Biochemist: The target is the MPN domain of the UPF0758 protein Rxyl_1530 from Rubrobacter xylanophilus.

Target sequence: VISSPADVDGLLRGRIANLDREHFVVVLLNTKNEVIEAPTISVGTLSSSLVHPREVFKPAIRASAASVVLAHNHPSGRVEPSREDREVTGRVAEAGGIIGIEVLDHVIVGEGYFSMKEHGML

Starting antibody Fv: VH: EVQLVESGAEVKKPGSSVKVSCKASGYNFKKYILHWVRQAPGQGLEWMGGIAPIFDIDYYAQKFQGRVTITADESTSTAYMELSSLRSEDTAVYYCARSANYRYYQFDVWGQGTTVTVSS VL: QSALTQPASVSGSLGQSVTISCTGTSSDIRGLKYVSWYQQHPGKAPNLMIYEDKRQSGVSNRFSGSKSGNTASLTISGLQAEDEADYYCSSANENNQAVFGGGTKLTVL

Structure prediction before any mutation:
């Protein structure tokens, strides 16, 4: 069950926190906020060309997800979002609103974690 | 007025393909999902797949995977369904239908239907 | 065979009530998700009547939907001649794909 950004961090830290390239992961949640699946969507510098809403929502639709949480790492370990991170988040969240699958947060995992939702960026 | 208007009836030979259009008007095309549902003579309704035009997100029933392609042209507010390798069993009325921009399949507006007849 | 089972036909007299059932019958349909009901008159496109437990705008309050376990029901009270039509239920399967029941022909006696 995912109830906080810390739960996302705990789920993904061992998987992506120390990787040497950016890994963008989508955590697929059911109506009870249980994790259905957490596929990696892209590897490489986060940009709108590498993270297209289609790539996020196609697996979410197929899994009957009620909501999603976005997550990625920075190779530096720093967790502050870049301008590109915020732009991608906005585009994916807008698409989610249209399709009916809410984007609950975007969590950056590294030396600690950063929740865009907790910082008013979502 | 929200409308979905489909292209005209088609008569096709086995082995060929058909492409049916669905022109939407009266609403924001990018904000809704368009679906294709067919009905063989005297039979029930069968969902084939859908598309979310805003990000070109297409999605198919397992039975039709590999034979159907659904596309959309935002500039003309038109969706297309192409069904290949036609067989006599594909004779049906093909409807386009939209769902609200929620994750539920609630087909609130339907096209008039396109009759496709596959005969040798 | 459809993963949603409906009776092939039901009948009722003017002014009476009828109930049309829709039961999930395969492992791909568990607990019936996003159930909707459609009315189809001959030669016409289907028309959305009920989605979950709500009526579509413009639909008479004589129509109501309910669900218990793996069975959904459409109830039509105060039957009128115009209610004679085919009725379809739909649900989402385990892969979030729409599935329709086989349809029920309602005859008003």
């Amino acid at each position: 069950v995912i109830s906080s950004p810390a739960d996302v961090d705990g789920l993904l830290r061992g998987r992506i926190a120390n990787l040497d390239r950016e890994h963008f992961v989508v955590v697929l949640l059911n109506t009870k906020n249980e994790v259905i699946e957490a596929p990696t969507i892209s590897v490489g510098t986060l940009s709108s060309s590498l993270v297209h809403p289609r790539e996020v929502f196609k697996p979410a639709i197929r899994a009957s997800a009620a909501s999603v949480v976005l997550a990625h790492n920075h190779p530096s370990g720093r967790v502050e979002p870049s301008r590109e991170d915020r732009e991608v988040t906005g585009r994916v969240a807008e698409a989610g609103g249209i399709i009916g699958i809410e984007v609950l947060d975007h969590v950056i995992v590294g030396e600690g974690y950063f929740s865009m939702k907790e910082h008013g960026m979502l | 007025e929200v409308q979905l208007v489909e292209s005209g009836a088609e008569v096709k030979k086995p082995g060929s393909s058909v492409k049916v259009s669905c022109k939407a008007s009266g609403y924001n095309f990018k904000k809704y999902i368009l679906h294709w549902v067919r009905q063989a003579p005297g039979q029930g309704l069968e969902w084939m797949g859908g598309i979310a035009p805003i990000f070109d997100i297409d999605y198919y029933a397992q039975k039709f995977q590999g034979r159907v392609t659904i596309t959309a042209d935002e500039s003309t507010s038109t969706a297309y369904m192409e069904l290949s390798s036609l067989r006599s069993e594909d004779t049906a009325v093909y409807y386009c239908a939209r769902s609200a921009n929620y994750r539920y399949y609630q087909f609130d507006v339907w096209g008039q239907g396109t009759t496709v007849t596959v005969s040798s | 065979q459809s993963a949603l089972t409906q009776p092939a036909s039901v009948s009722g007299s003017l002014g009476q009530s009828v109930t049309i059932s829709c039961t999930g019958t395969s492992s791909d349909i568990r607990g019936l998700k996003y159930v909707s009901w459609y009315q189809q008159h001959p030669g016409k496109a289907p028309n959305l009547m009920i989605y979950e437990d709500k009526r579509q705008s413009g639909v008479s309050n004589r129509f109501s939907g309910s669900k218990s376990g793996n069975t959904a029901s459409l109830t039509i009270s105060g039957l009128q001649a115009e209610d004679e039509a085919d009725y379809y239920c739909s649900s989402a399967n385990e892969n979030n794909q729409a599935v329709f029941g086989g349809g029920t022909k309602l005859t008003v006696l």

Structural biologist: Nothing here is measured; all structures and effects on binding are a model's predictions.

Biochemist: With each chain numbered sequentially, round one changes heavy-chain asparagine 101 to proline and glutamine 106 to arginine, plus light-chain asparagine 96 to isoleucine. What happens?

Structural biologist: It comes out behind the start in the prediction. Neither design is placed reliably on the target, so contacts cannot explain why.

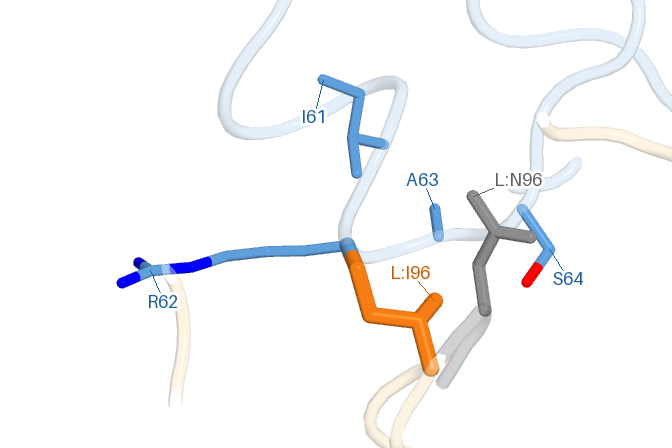
Light-chain asparagine 96 to isoleucine, with the old side chain gray, the new one orange and target Ile61 through Ser64 blue. Throughout, dashed lines are the polar contacts of just the one model drawn; only those that persist from model to model count as bonds in the text.

Biochemist: What about heavy-chain phenylalanine 55 to leucine with light-chain asparagine 96 to tyrosine?

Structural biologist: Predicted affinity is essentially unchanged. The binding mode stays uncertain, and the start remains the current lead.

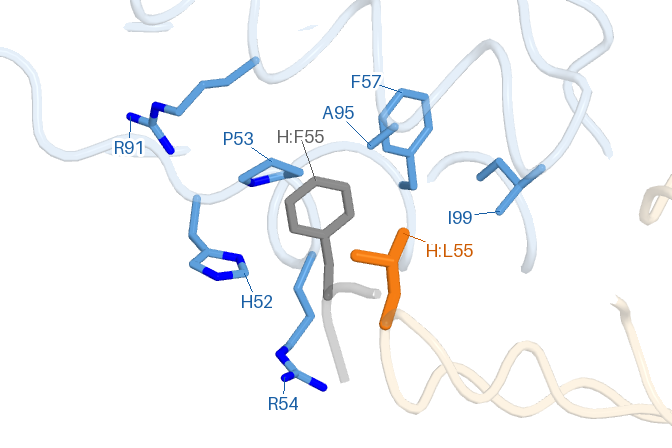
Heavy-chain phenylalanine 55 to leucine, with target residues including Pro53, Phe57 and Ala95.

Biochemist: And heavy-chain aspartate 58 to glutamine with asparagine 101 to leucine?

Structural biologist: That pair is expected to reduce affinity and is dropped. There is still no trustworthy interface to interpret.

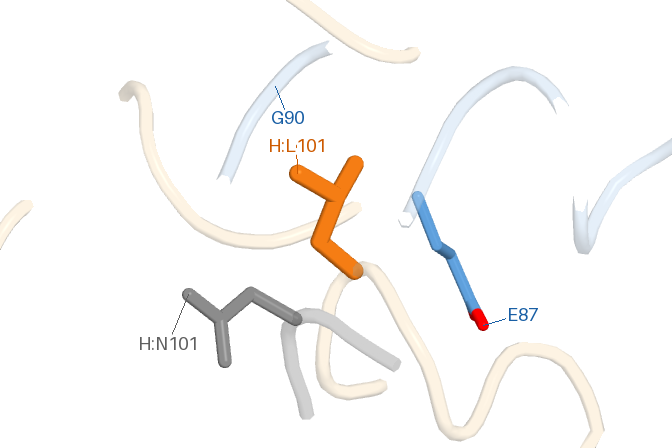
Heavy-chain asparagine 101 to leucine, with target Glu87 and Gly90 and the old binder overlaid on the new pose.

Biochemist: Round four changes heavy-chain lysine 31 to phenylalanine, phenylalanine 55 to arginine, tyrosine 59 to serine and arginine 103 to asparagine.

Structural biologist: It also falls behind the start in the prediction, again without a dependable placement.

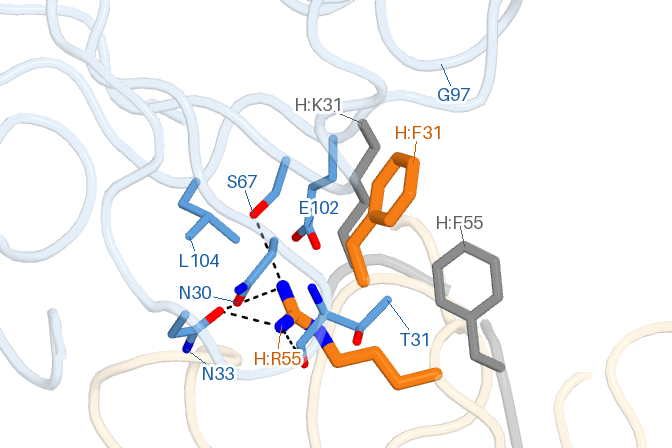
Heavy-chain phenylalanine 55 to arginine and lysine 31 to phenylalanine, with target Thr31, Gly97 and Glu102 and the old binder overlaid on the new pose.

Biochemist: How about heavy-chain alanine 52 to valine with light-chain glutamate 94 to threonine?

Structural biologist: This comes out ahead in the prediction and becomes the current lead. A credible pose emerges, with heavy-chain Val52 in CDR-H2 grazing target Ile61 and Ile99. Light-chain Thr94 makes no lasting contact. Valine's extra methyl groups may suit that hydrophobic surface, but removing the glutamate's charge could also matter.

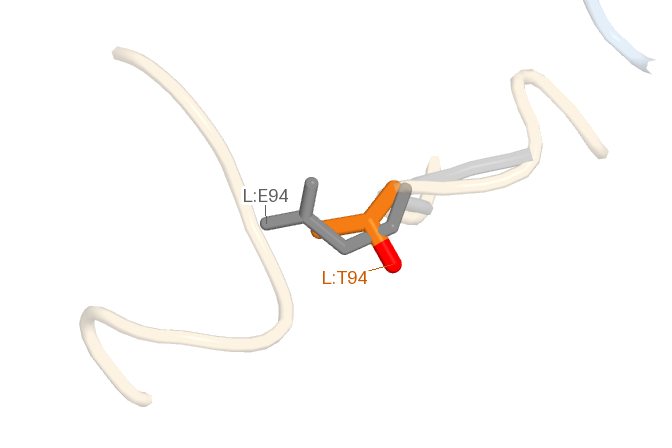
Light-chain glutamate 94 to threonine, with the old binder overlaid on the new pose and no target residue close enough to draw.

Biochemist: Next come heavy-chain isoleucine 33 to valine, asparagine 101 to proline, tyrosine 102 to glycine and tyrosine 104 to proline.

Structural biologist: Together they are predicted to stabilize the complex, and all are kept. The pose shifts. Heavy-chain Val33 and Pro101 rest against target Ile98, whereas their predecessors only skimmed the surface around Ile99. Heavy-chain Pro104 meets target Gly100, where the tyrosine had no steady partner. Heavy-chain Gly102 just brushes target Gly97, giving up its tyrosine's contacts with Ile61, Ser64 and Ile101 and a backbone hydrogen bond to Ile99.

Elsewhere, heavy-chain Val52 settles onto target Ile98, and light-chain Asn95 hydrogen-bonds to target Ser64. Heavy-chain Phe55 leaves target Arg54 and Ile99, and heavy-chain Ile57 leaves target Ile61. The prolines and glycine may reshape CDR-H3 for a closer fit, though no single mutation can take the credit.

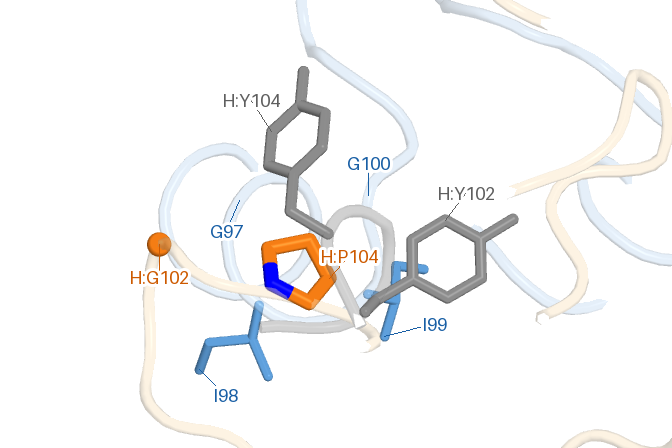
Heavy-chain tyrosine 102 to glycine and tyrosine 104 to proline, with target Gly97 through Gly100 and the old binder overlaid on the new pose.

Biochemist: What of light-chain isoleucine 29 to leucine, glycine 31 to aspartate and asparagine 95 to lysine?

Structural biologist: They are expected to enhance affinity and join the current lead. The contacts don't explain it: light-chain Lys95 still lies against target Ser64 but loses the hydrogen bond, and neither CDR-L1 position engages the target before or after.

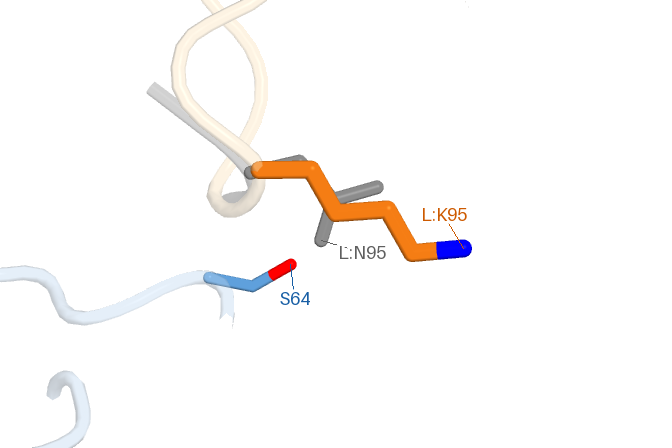
Light-chain asparagine 95 to lysine, with target Ser64.

Biochemist: Round eight takes heavy-chain phenylalanine 55 to histidine, tyrosine 59 to isoleucine and tyrosine 105 to arginine.

Structural biologist: The prediction puts it far behind, so it is discarded. Heavy-chain Phe55 covers target His52, Pro53, Glu94 and Ala95, while histidine retains only Pro53 and Ala95. Heavy-chain Ile59 preserves the contact with target Ile61, and heavy-chain Arg105 turns a glancing touch on target Ile99 into a hydrogen bond to its backbone. That bond probably cannot repay the lost nonpolar packing.

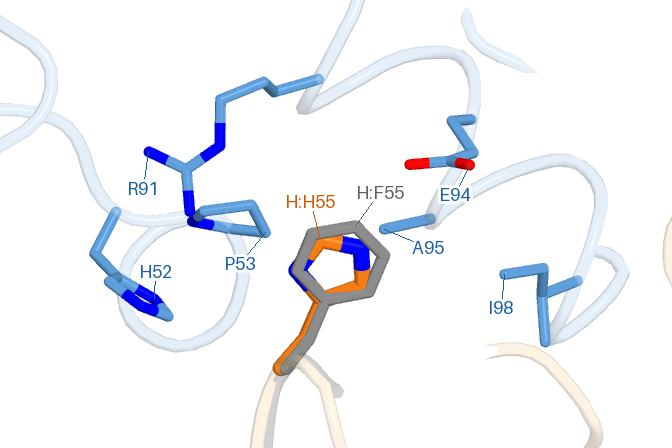
Heavy-chain phenylalanine 55 to histidine, with target residues including His52, Pro53, Glu94 and Ala95.

Biochemist: And heavy-chain phenylalanine 55 to asparagine with proline 104 to leucine?

Structural biologist: These are predicted to destabilize the complex severely and are not kept. The antibody loses its defined placement. Small, polar asparagine is presumably a poor substitute for the ring, and leucine may alter the loop where proline sits against target Ile99 and Gly100.

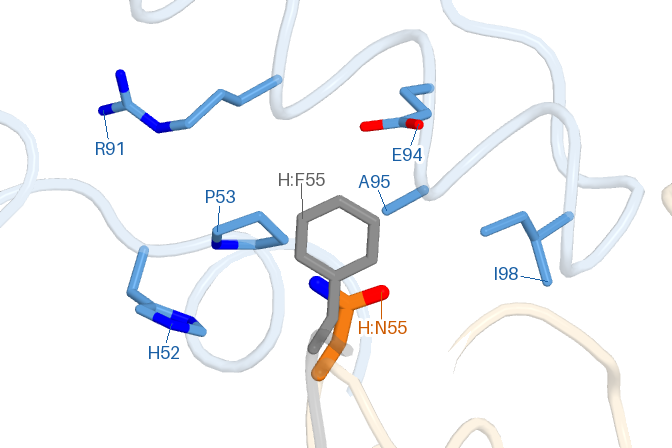
Heavy-chain phenylalanine 55 to asparagine, with target residues including Pro53, Ala95 and Ile98.

Biochemist: What about heavy-chain serine 99 to alanine with light-chain arginine 30 to lysine?

Structural biologist: Reduced affinity is expected, so the current lead stands. Neither position touches the target consistently in either design, leaving the cause unclear.

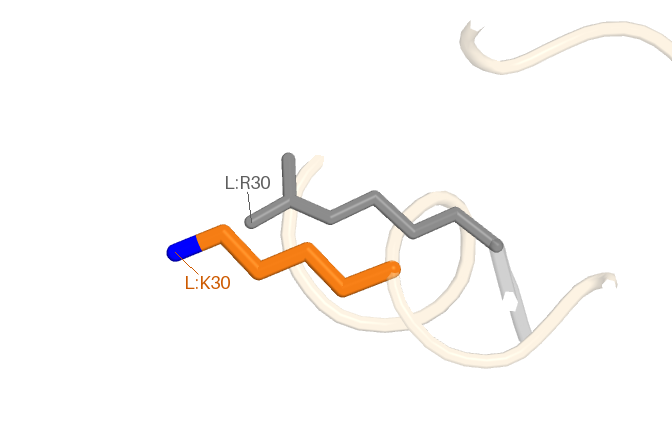
Light-chain arginine 30 to lysine, with no target residue near enough to show.

Biochemist: Then heavy-chain valine 52 to alanine with light-chain asparagine 96 to tyrosine?

Structural biologist: That lands far behind in the prediction and is set aside. The pose becomes uncertain. In the current lead, heavy-chain Val52 presses on target Ile98, while light-chain Asn96 hydrogen-bonds to the backbone of target Ala65 and contacts Ile101. Alanine may leave a gap, and tyrosine may crowd the site. The same tyrosine appears in round two's neutral pair, but with no defined interface to disturb.

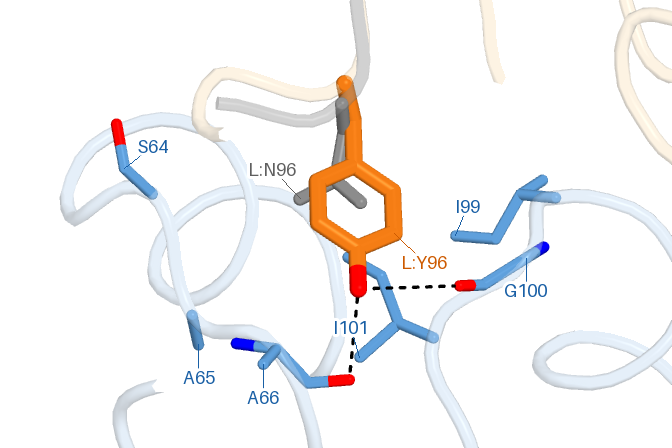
Light-chain asparagine 96 to tyrosine, with target residues including Ser64, Ala65 and Ile101.

Biochemist: Round twelve changes heavy-chain lysine 31 to arginine, valine 33 to arginine, phenylalanine 55 to tyrosine and glycine 102 to alanine.

Structural biologist: This set is expected to reduce affinity sharply and is rejected. No reliable pose survives. Besides altering heavy-chain Phe55, it replaces the lysine salt-bridged to target Glu94, the valine against target Ile98 and the glycine whose backbone bonds to that of target Gly97. A long, charged arginine facing target Ile98 is a plausible culprit, but it isn't tested alone.

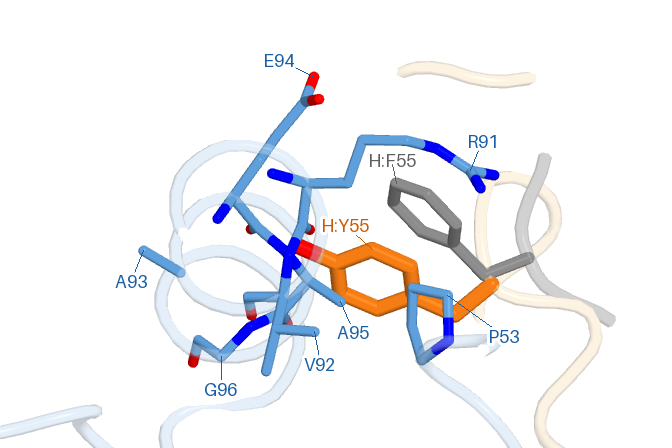
Heavy-chain phenylalanine 55 to tyrosine, with target Pro53 and Arg91 through Gly96 and the variant overlaid on the earlier pose.

Biochemist: How do heavy-chain tyrosine 59 to leucine and proline 104 to isoleucine fare?

Structural biologist: They are predicted to destabilize the complex, so neither stays. Heavy-chain Leu59 still reaches target Ile61, but heavy-chain Ile104 holds target Ile99 without Gly100. Heavy-chain Val33 and Phe55 and light-chain Thr94 also lose target Ile98, His52 and Thr31, respectively, suggesting a looser fit overall.

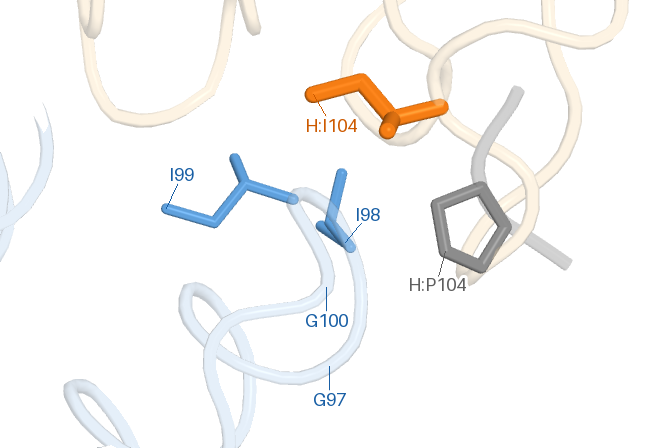
Heavy-chain proline 104 to isoleucine, with target Gly97 through Gly100.

Biochemist: And heavy-chain isoleucine 54 to glycine with light-chain glutamine 56 to glutamate?

Structural biologist: The pair comes out ahead in the prediction and is kept. Neither position has a steady target contact before or after, but heavy-chain Phe55 now reaches target Ile98, and heavy-chain Lys31 adds packing against target Glu94. Glycine may let CDR-H2 settle closer, though the light-chain mutation could contribute.

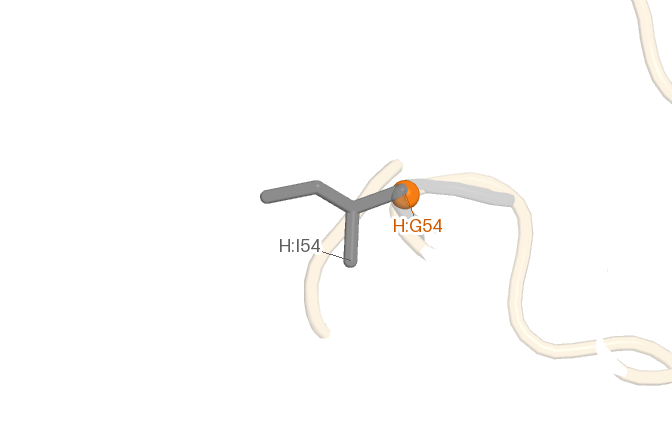
Heavy-chain isoleucine 54 to glycine, with no target residue close enough to draw.

Biochemist: Which design is best overall?

Structural biologist: That one, combining rounds five, six, seven and fourteen. It is far ahead of the start in the prediction, with a confidently modelled interface.

Final design: VH: EVQLVESGAEVKKPGSSVKVSCKASGYNFKKYVLHWVRQAPGQGLEWMGGIVPGFDIDYYAQKFQGRVTITADESTSTAYMELSSLRSEDTAVYYCARSAPGRPYQFDVWGQGTTVTVSS VL: QSALTQPASVSGSLGQSVTISCTGTSSDLRDLKYVSWYQQHPGKAPNLMIYEDKRESGVSNRFSGSKSGNTASLTISGLQAEDEADYYCSSANTKNQAVFGGGTKLTVL

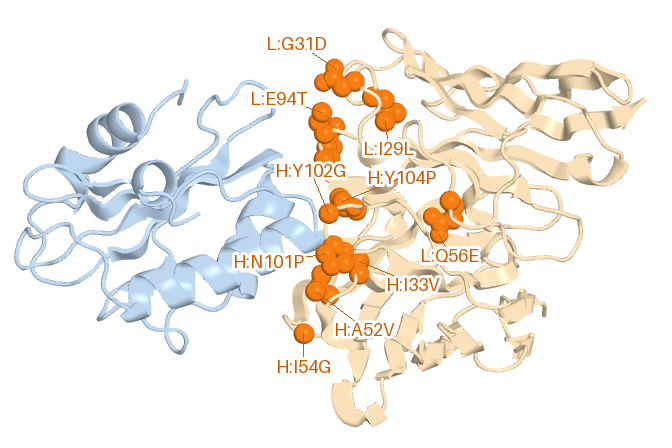
The whole final complex, with the target pale blue, the binder pale orange and side chains that differ from the start as orange spheres.

Biochemist: So what does this target want from a binder?

Structural biologist: The predictions favor compact nonpolar side chains around target Ile98, supplied by heavy-chain Val33, Val52 and Pro101, with Phe55 spanning target Pro53, Glu94, Ala95 and Ile98. Heavy-chain Ile57 and Tyr59 extend the hydrophobic cover to target Phe57 and Ile61. In CDR-H3, they favor Gly102 bonding to the backbone of target Gly97, and Pro104 lying over target Ile99 and Gly100.

Polar contacts surround this core. Heavy-chain Lys31 and Asp58 form salt bridges with target Glu94 and Arg54, and the backbone of heavy-chain Asp56 also bonds to that arginine. Light-chain Asn96 bonds to the backbone of target Ala65, while light-chain Thr94 and Lys95 touch target Thr31 and Ser64.

Every round combines mutations, so the cautions are inferences. In this pose, the predictions disfavor more polar replacements for heavy-chain Phe55, bulk and charge at Val33, shrinking Val52, swapping Pro104 for a branched side chain, and a large aromatic in place of light-chain Asn96.